The target is a thioesterase from Phyllobacterium.

Target sequence: MPEGELYRSAPIAMEKEWIDYNGHLNMAYYNVVFDRGGDEFLAELGFGPTYAAQRRLTIYTAEVHICYVQEIHLDHLVTVTSQLIDFDGKRLHTYNEIIHVDGWVAATSEVLSLHVDMNGPKVVPFPEDVLPKLAFYRDAHAKLGIPARVGKSIGIRRK

Starting minibinder sequence: MALFEVHITMRLDEDDGEVVFEARLRDADGRTYVLREKSSQADLFAAQAEFFRLVDEFIRELQAQ

A model of the two together, with the target as the first chain:
Amino acid sequence: MPEGELYRSAPIAMEKEWIDYNGHLNMAYYNVVFDRGGDEFLAELGFGPTYAAQRRLTIYTAEVHICYVQEIHLDHLVTVTSQLIDFDGKRLHTYNEIIHVDGWVAATSEVLSLHVDMNGPKVVPFPEDVLPKLAFYRDAHAKLGIPARVGKSIGIRRK
Amino acid sequence: MALFEVHITMRLDEDDGEVVFEARLRDADGRTYVLREKSSQADLFAAQAEFFRLVDEFIRELQAQ
């Protein structure tokens, strides 16, 4: 497996409207950046608007832990990396980083997500046809190691 | 460099048909803040979107001080 097999978003530039009067990305807009990059990875896994429209199934955030590590400025360019740490029959555990193109980490987001039937709403198992891709990314990403920030409070508990 | 942490949980209460949202925020000075809301499970997605909006608003207000 090649190095850098974490999913990496397209580059994301800062927008002037996101920058506060001190020249820094407002902390609320870190979540916009995470959403843009994270939506790319969820789409790669087969989830998102088409999945929701066709199956009435979606991914629902049940728990998130965000660390804001370093300030982002208007002239900065970033990517979002996404790592599928774990999954089971109805849950995803992902870890995301906002990384400046020079390599430093600006923020981290660790997420526990549930697979939900929108008609309930209620938590339901993944359809069998999506499981192979989840297993592929979980296994590929595991070879890169578990980030030090992962697993302090969030995770999938098994008996 | 300021360190700021946000921990959000969204708990479904299976028996009551409710969802409970909680955000715990910690700023660089070690001060903690808690936001908590309840909604019906029937409104889950709209309630989640509104809760995230409230958290974002709160963060902006803290940064403006």

All structures and binding outcomes described here are computed predictions, not measurements.

The first mutant carries p.Met10Phe and p.Arg60Ser. Binder strand residue Met10 contacts target Tyr60 and Ala62, and helix residue Arg60 lies against target Asn26. The mutant ranks level with the starting design, which remains the incumbent. Phe10 keeps the contacts of Met10 and adds target Thr61, while Ser60 hydrogen-bonds to Asn26, so both sites appear to accept alternatives.

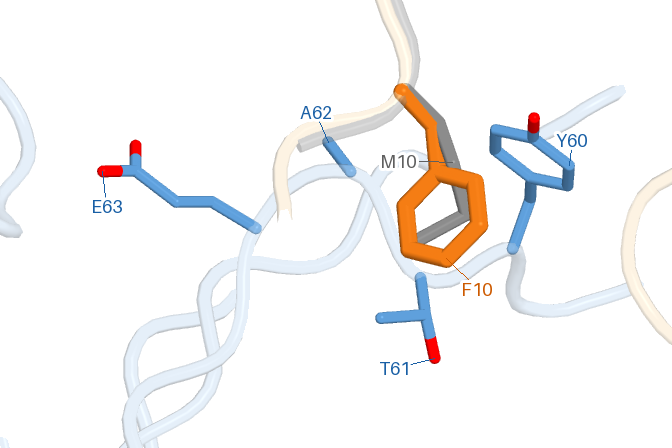
Binder p.Met10Phe beside target Tyr60, Thr61, Ala62 and Glu63, with the old side chain gray, the new one orange and target residues blue. These views use one predicted model apiece and draw its polar contacts as dashes; the description keeps to bonds found in a majority of the models.

The strand mutations p.Glu5Tyr and p.Leu12Val replace a glutamate that hydrogen-bonds to target His65 and contacts Cys67, and a leucine that grazes target Val123. The mutant comes out far behind in the prediction. Tyr5 retains Cys67 but loses the hydrogen bond, and Val12 makes no lasting contact. Removing an acidic partner for His65 may be the cause, although the mutations are not separated.

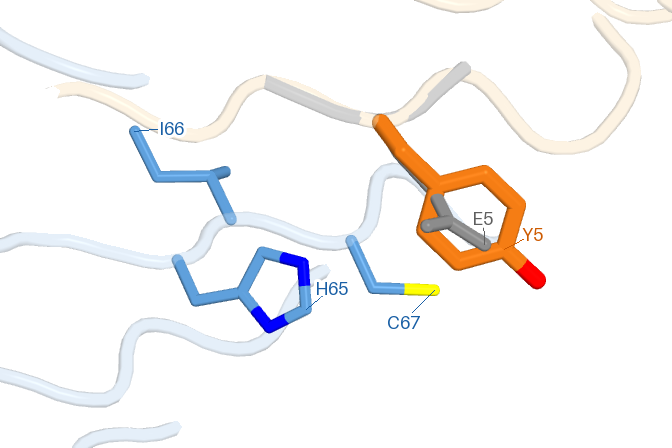
Binder p.Glu5Tyr with target His65, Ile66 and Cys67.

In the helix, p.Asp56Ser shortens a residue that touches target Ala28 and hydrogen-bonds to Asn31. It is predicted to be tolerated, and the incumbent stands. Ser56 keeps only the Ala28 contact, suggesting that the Asn31 bond contributes little.

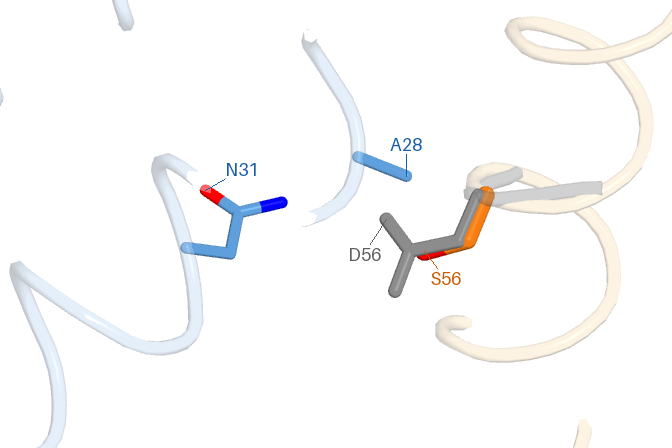
Binder p.Asp56Ser with target Ala28 and Asn31.

The next mutant combines p.Met10Leu with p.Leu44Ile. Met10 sits against target Tyr60 and Ala62, and helix residue Leu44 against target Tyr60 and Pro121. The ranking is essentially unchanged. Both replacements keep their partners, as expected of similar hydrophobic side chains, although binder Phe45 loses target Met118 and Pro121.

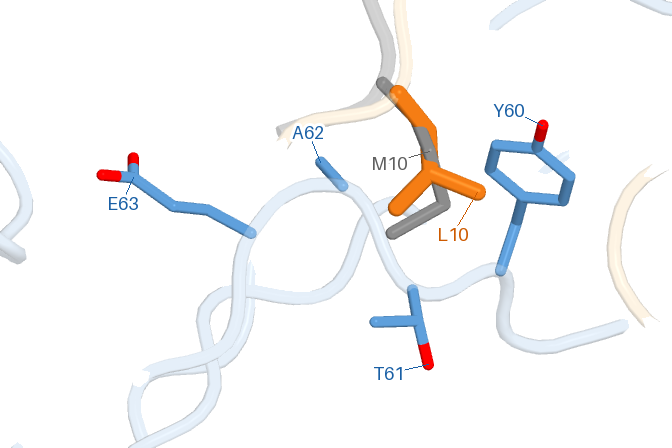
Binder p.Met10Leu with target Tyr60, Thr61, Ala62 and Glu63.

The mutation p.Ala47Gly removes a methyl group from a helix position with no persistent target contact. The mutant ranks higher and becomes the incumbent. Gly47 makes no steady contact either. Binder Leu3 now reaches target Met27, but it also did so in the first mutant without benefit, so the contacts leave the gain unexplained.

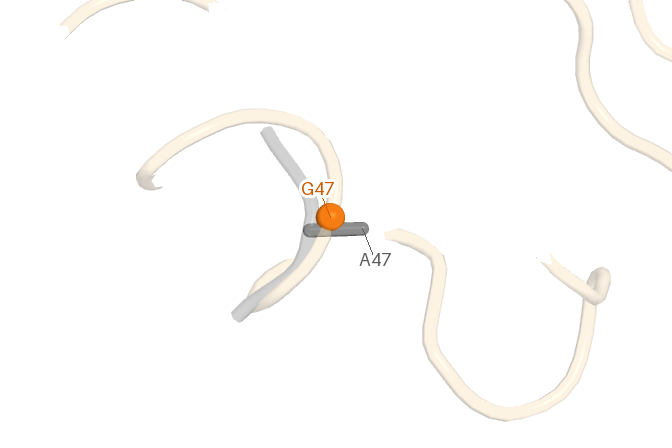
Binder p.Ala47Gly, with no target residue near enough to draw.

On this background, p.Met10Phe alone replaces the methionine next to target Tyr60 and Ala62. The prediction is neutral, and Met10 stays. The ring again adds target Thr61, but losses elsewhere, including binder Val6 against target Tyr68 and binder Phe45 against target Val116, may offset this.

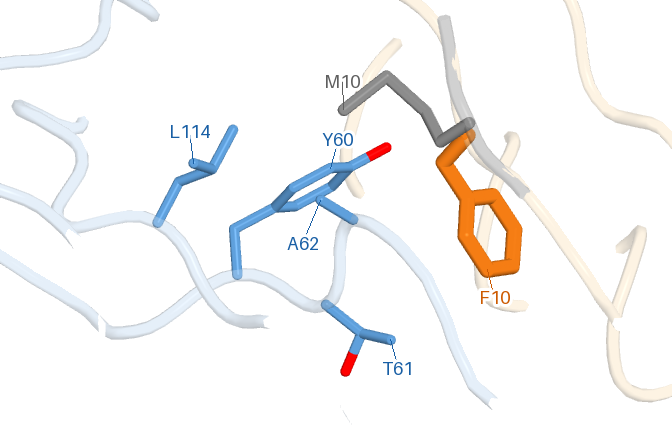
Binder p.Met10Phe with target Tyr60, Thr61, Ala62 and Leu114.

The pair p.Phe4Val and p.Gln48Gly shrinks two side chains. Strand residue Phe4 contacts target Met27 and Tyr68, while helix residue Gln48 contacts target Tyr60 and hydrogen-bonds to the Thr61 backbone. The pair is predicted to be advantageous and is carried forward. Val4 keeps only the backbone hydrogen bonding to Tyr68, Gly48 scarcely reaches Tyr60, and binder Leu3 also loses contacts. These losses do not explain the gain, although valine's preference for strands may help.

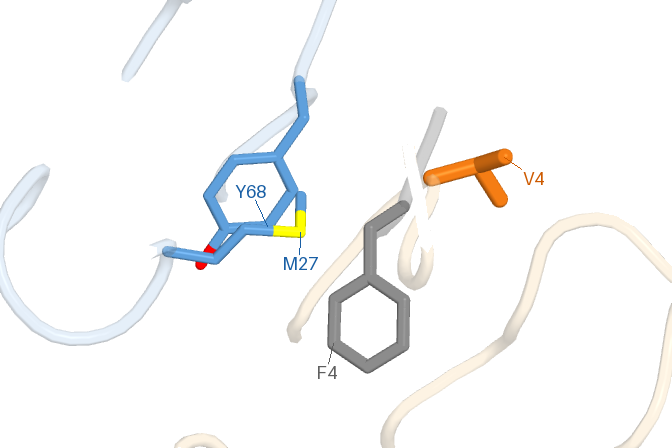
Binder p.Phe4Val with target Met27 and Tyr68.

A further mutant carries p.Gln41Arg and p.Gln63Ser. Loop residue Gln41 hydrogen-bonds to the backbone of target Pro121, and helix residue Gln63 contacts target Asn26 and Met27, bonding to the latter's backbone. The mutations are predicted to destabilize the complex severely. No reliable binding arrangement emerges, so new contacts cannot be assigned. Either glutamine, or both, may help anchor the binder.

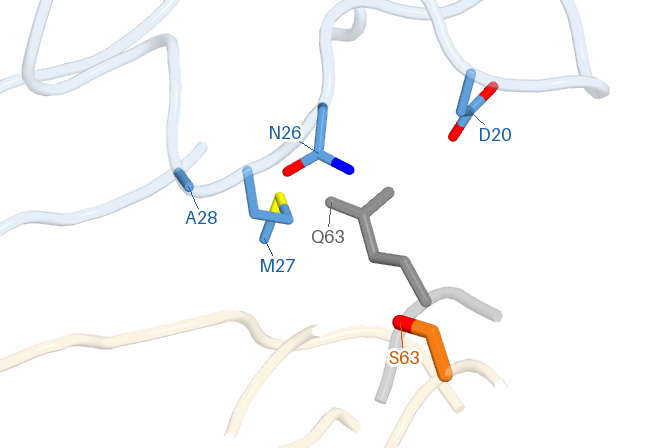
Binder p.Gln63Ser with target Asp20, Asn26, Met27 and Ala28.

The mutations p.Met10Tyr and p.Gln63His place rings where Met10 meets target Tyr60 and Ala62 and where Gln63 meets target Asn26 and Met27. This mutant ranks far lower. Tyr10 keeps Ala62 but loses Tyr60, while His63 leaves Met27 and hydrogen-bonds to target Asp20. Since phenylalanine is tolerated at position 10, the added hydroxyl or the loss of Gln63 is a likelier cause than ring size there.

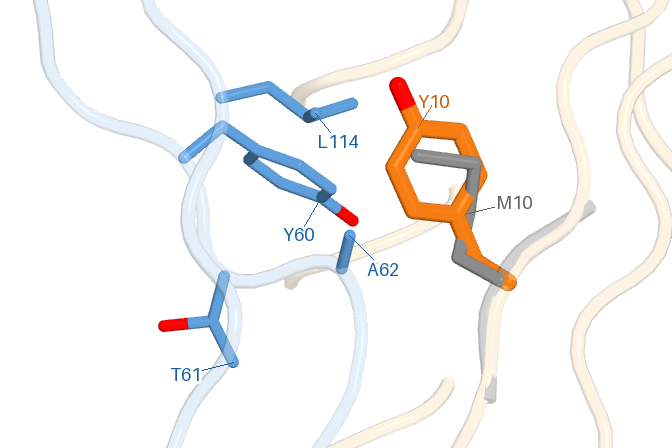
Binder p.Met10Tyr with target Tyr60, Thr61, Ala62 and Leu114.

At the binder's N-terminus, p.Met1Phe alters a residue that has no stable target partner. It is predicted to be strongly damaging. Phe1 finds no partner either, while binder Leu44 loses its backbone hydrogen bond to target Tyr60 and binder Gln63 no longer rests on target Met27. The effect appears indirect, with no evident local cause.

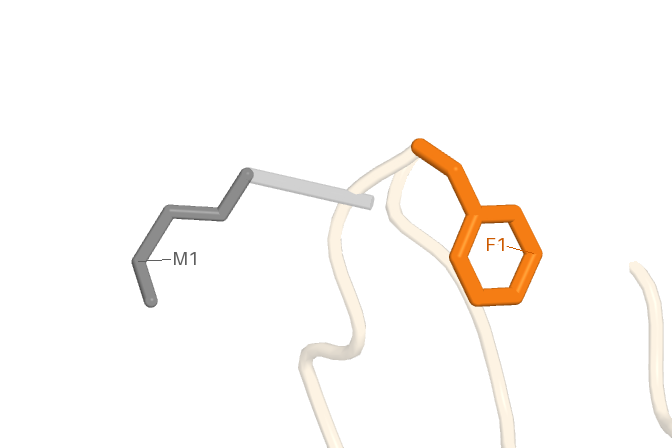
Binder p.Met1Phe, with the old binder laid onto the new pose and no target residue near enough to draw.

Two strand mutations follow, p.His7Gln and p.Arg11Asn. His7 hydrogen-bonds to target Glu63 and lies against it and His65, whereas Arg11 has no steady contact. The mutant comes out behind in the prediction. Gln7 bonds to target Glu63 and Ser153 but loses the close packing, and Asn11 remains unengaged. The flat histidine ring may suit this surface better, though position 11 could also contribute.

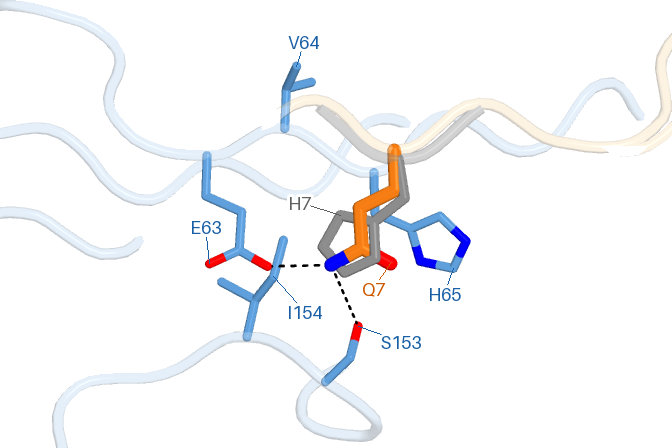
Binder p.His7Gln with target Glu63, Val64, His65, Ser153 and Ile154.

The next mutant has p.Glu5Asp and p.Asp56Asn. Glu5 hydrogen-bonds to target His65 and contacts it and Cys67, while Asp56 now touches only target Ala28. The mutant comes out ahead in the prediction and becomes the incumbent. Both new residues keep the same contacts. A shorter acid may hold His65 with less flexibility, or a neutral amide may sit better beside Ala28, but neither mutation is isolated.

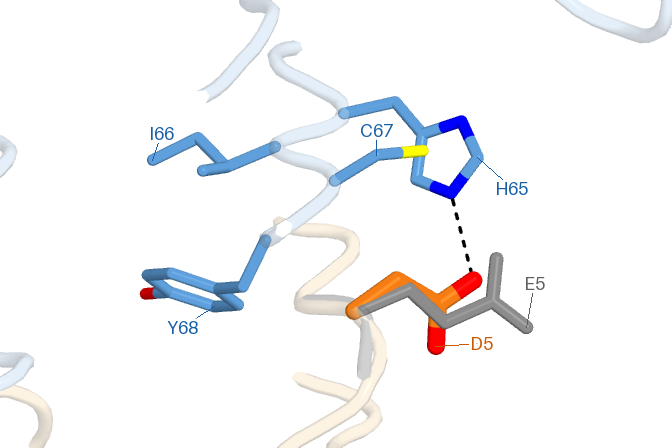
Binder p.Glu5Asp with target His65, Ile66, Cys67 and Tyr68.

The combination of p.Gln41Leu and p.Ile59Leu changes the glutamine bonded to the target Pro121 backbone and a helix residue resting on target Met27 and Ala28. It ranks lower. Leu59 preserves both contacts, but Leu41 only brushes Pro121. Its side chain cannot hydrogen-bond, making it the more likely cause.

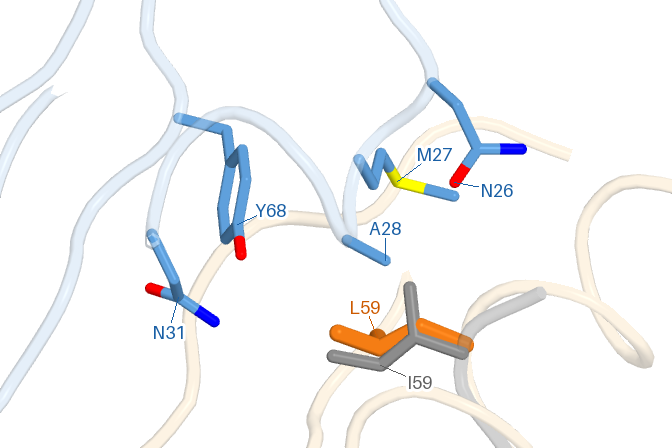
Binder p.Ile59Leu with target Asn26, Met27, Ala28, Asn31 and Tyr68.

The reversion p.Gly48Gln restores a side chain where glycine just reaches target Tyr60. The mutant ranks alongside the incumbent, so Gly48 stays. Gln48 regains its Tyr60 contact and its bond to the target Thr61 backbone, while binder Phe52 loses target Val64. This neutrality suggests that p.Phe4Val drove the earlier gain, although the background has since changed.

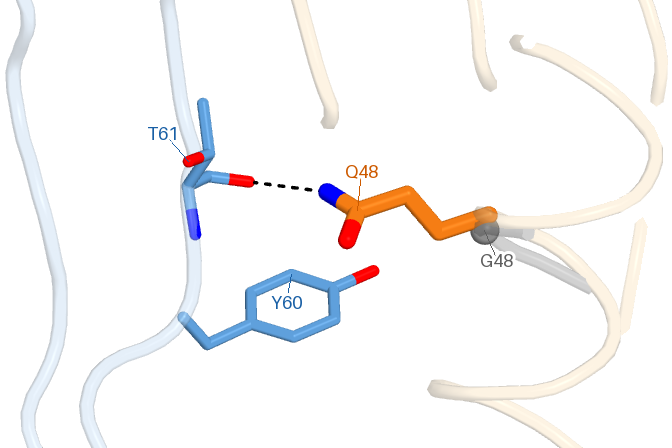
Binder p.Gly48Gln with target Tyr60 and Thr61.

The mutations p.Gln41Asn and p.Phe45Tyr affect the Pro121-bonded glutamine and a helix residue lying against target Thr58, Tyr60, Val116, Met118 and Pro121. Together they are predicted to be highly damaging. Asn41 loses the hydrogen bond, probably because it is too short, and Tyr45 loses Val116 and Pro121. A hydroxyl may fit poorly in this largely hydrophobic patch, but either mutation could be responsible.

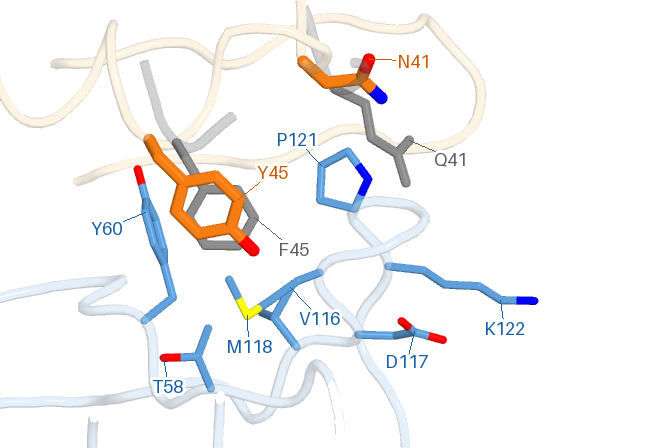
Binder p.Phe45Tyr and p.Gln41Asn with target Thr58, Tyr60, Val116, Asp117, Met118, Pro121 and Lys122.

Another mutant pairs p.Ala2Leu with p.Leu44Ala. Loop residue Ala2 skims target Met27, while Leu44 contacts target Tyr60 and Pro121 and bonds to Tyr60 through its backbone. The pair is predicted to destabilize the complex. Leu2 gains no firmer hold, and Ala44 hardly reaches either partner. With isoleucine tolerated earlier, position 44 probably needs hydrophobic bulk.

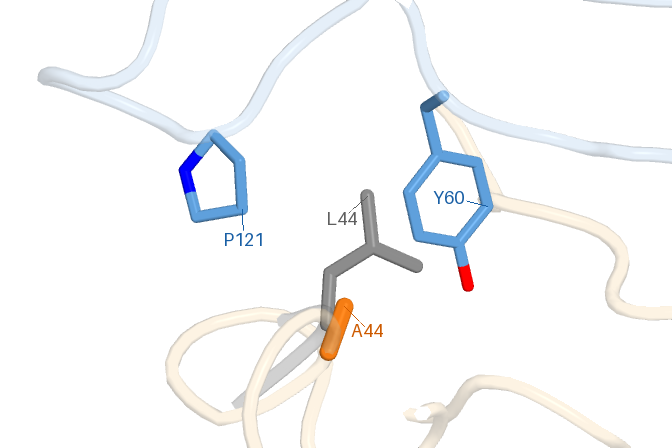
Binder p.Leu44Ala with target Tyr60 and Pro121.

The best design carries p.Phe4Val, p.Glu5Asp, p.Ala47Gly, p.Gln48Gly and p.Asp56Asn. It ranks far above the starting design, and its interface is predicted with confidence.

Final minibinder sequence: MALVDVHITMRLDEDDGEVVFEARLRDADGRTYVLREKSSQADLFAGGAEFFRLVNEFIRELQAQ

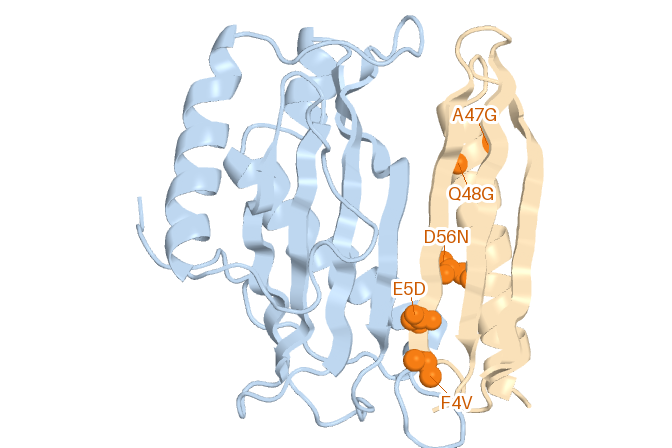
The final complex, with the target pale blue, the binder pale orange and side chains that differ from the start as orange spheres.

For this target, the predictions favor a binder strand whose positions 4, 6, 8 and 10 pair through the backbone with target Tyr68, Ile66, Val64 and Ala62. Along it, they favor valine at 4, an acid at 5 for target His65, histidine at 7 for target Glu63, and methionine, leucine or phenylalanine at 10. They also favor Phe45 and a bulky aliphatic residue at 44 against the target's Tyr60–Pro121 patch, with binder Ile59 covering target Met27 and Ala28. Glutamines at binder positions 41 and 63 appear worth keeping, as does Gly47, while positions 48, 56 and 60 seem permissive.

The predictions disfavor phenylalanine at binder position 1, and mutants with tyrosine at 5, 10 or 45, alanine at 44, or a replacement for Gln41, Gln63 or His7. Except at position 1, these cautions rest on paired mutations and remain tentative for any single residue.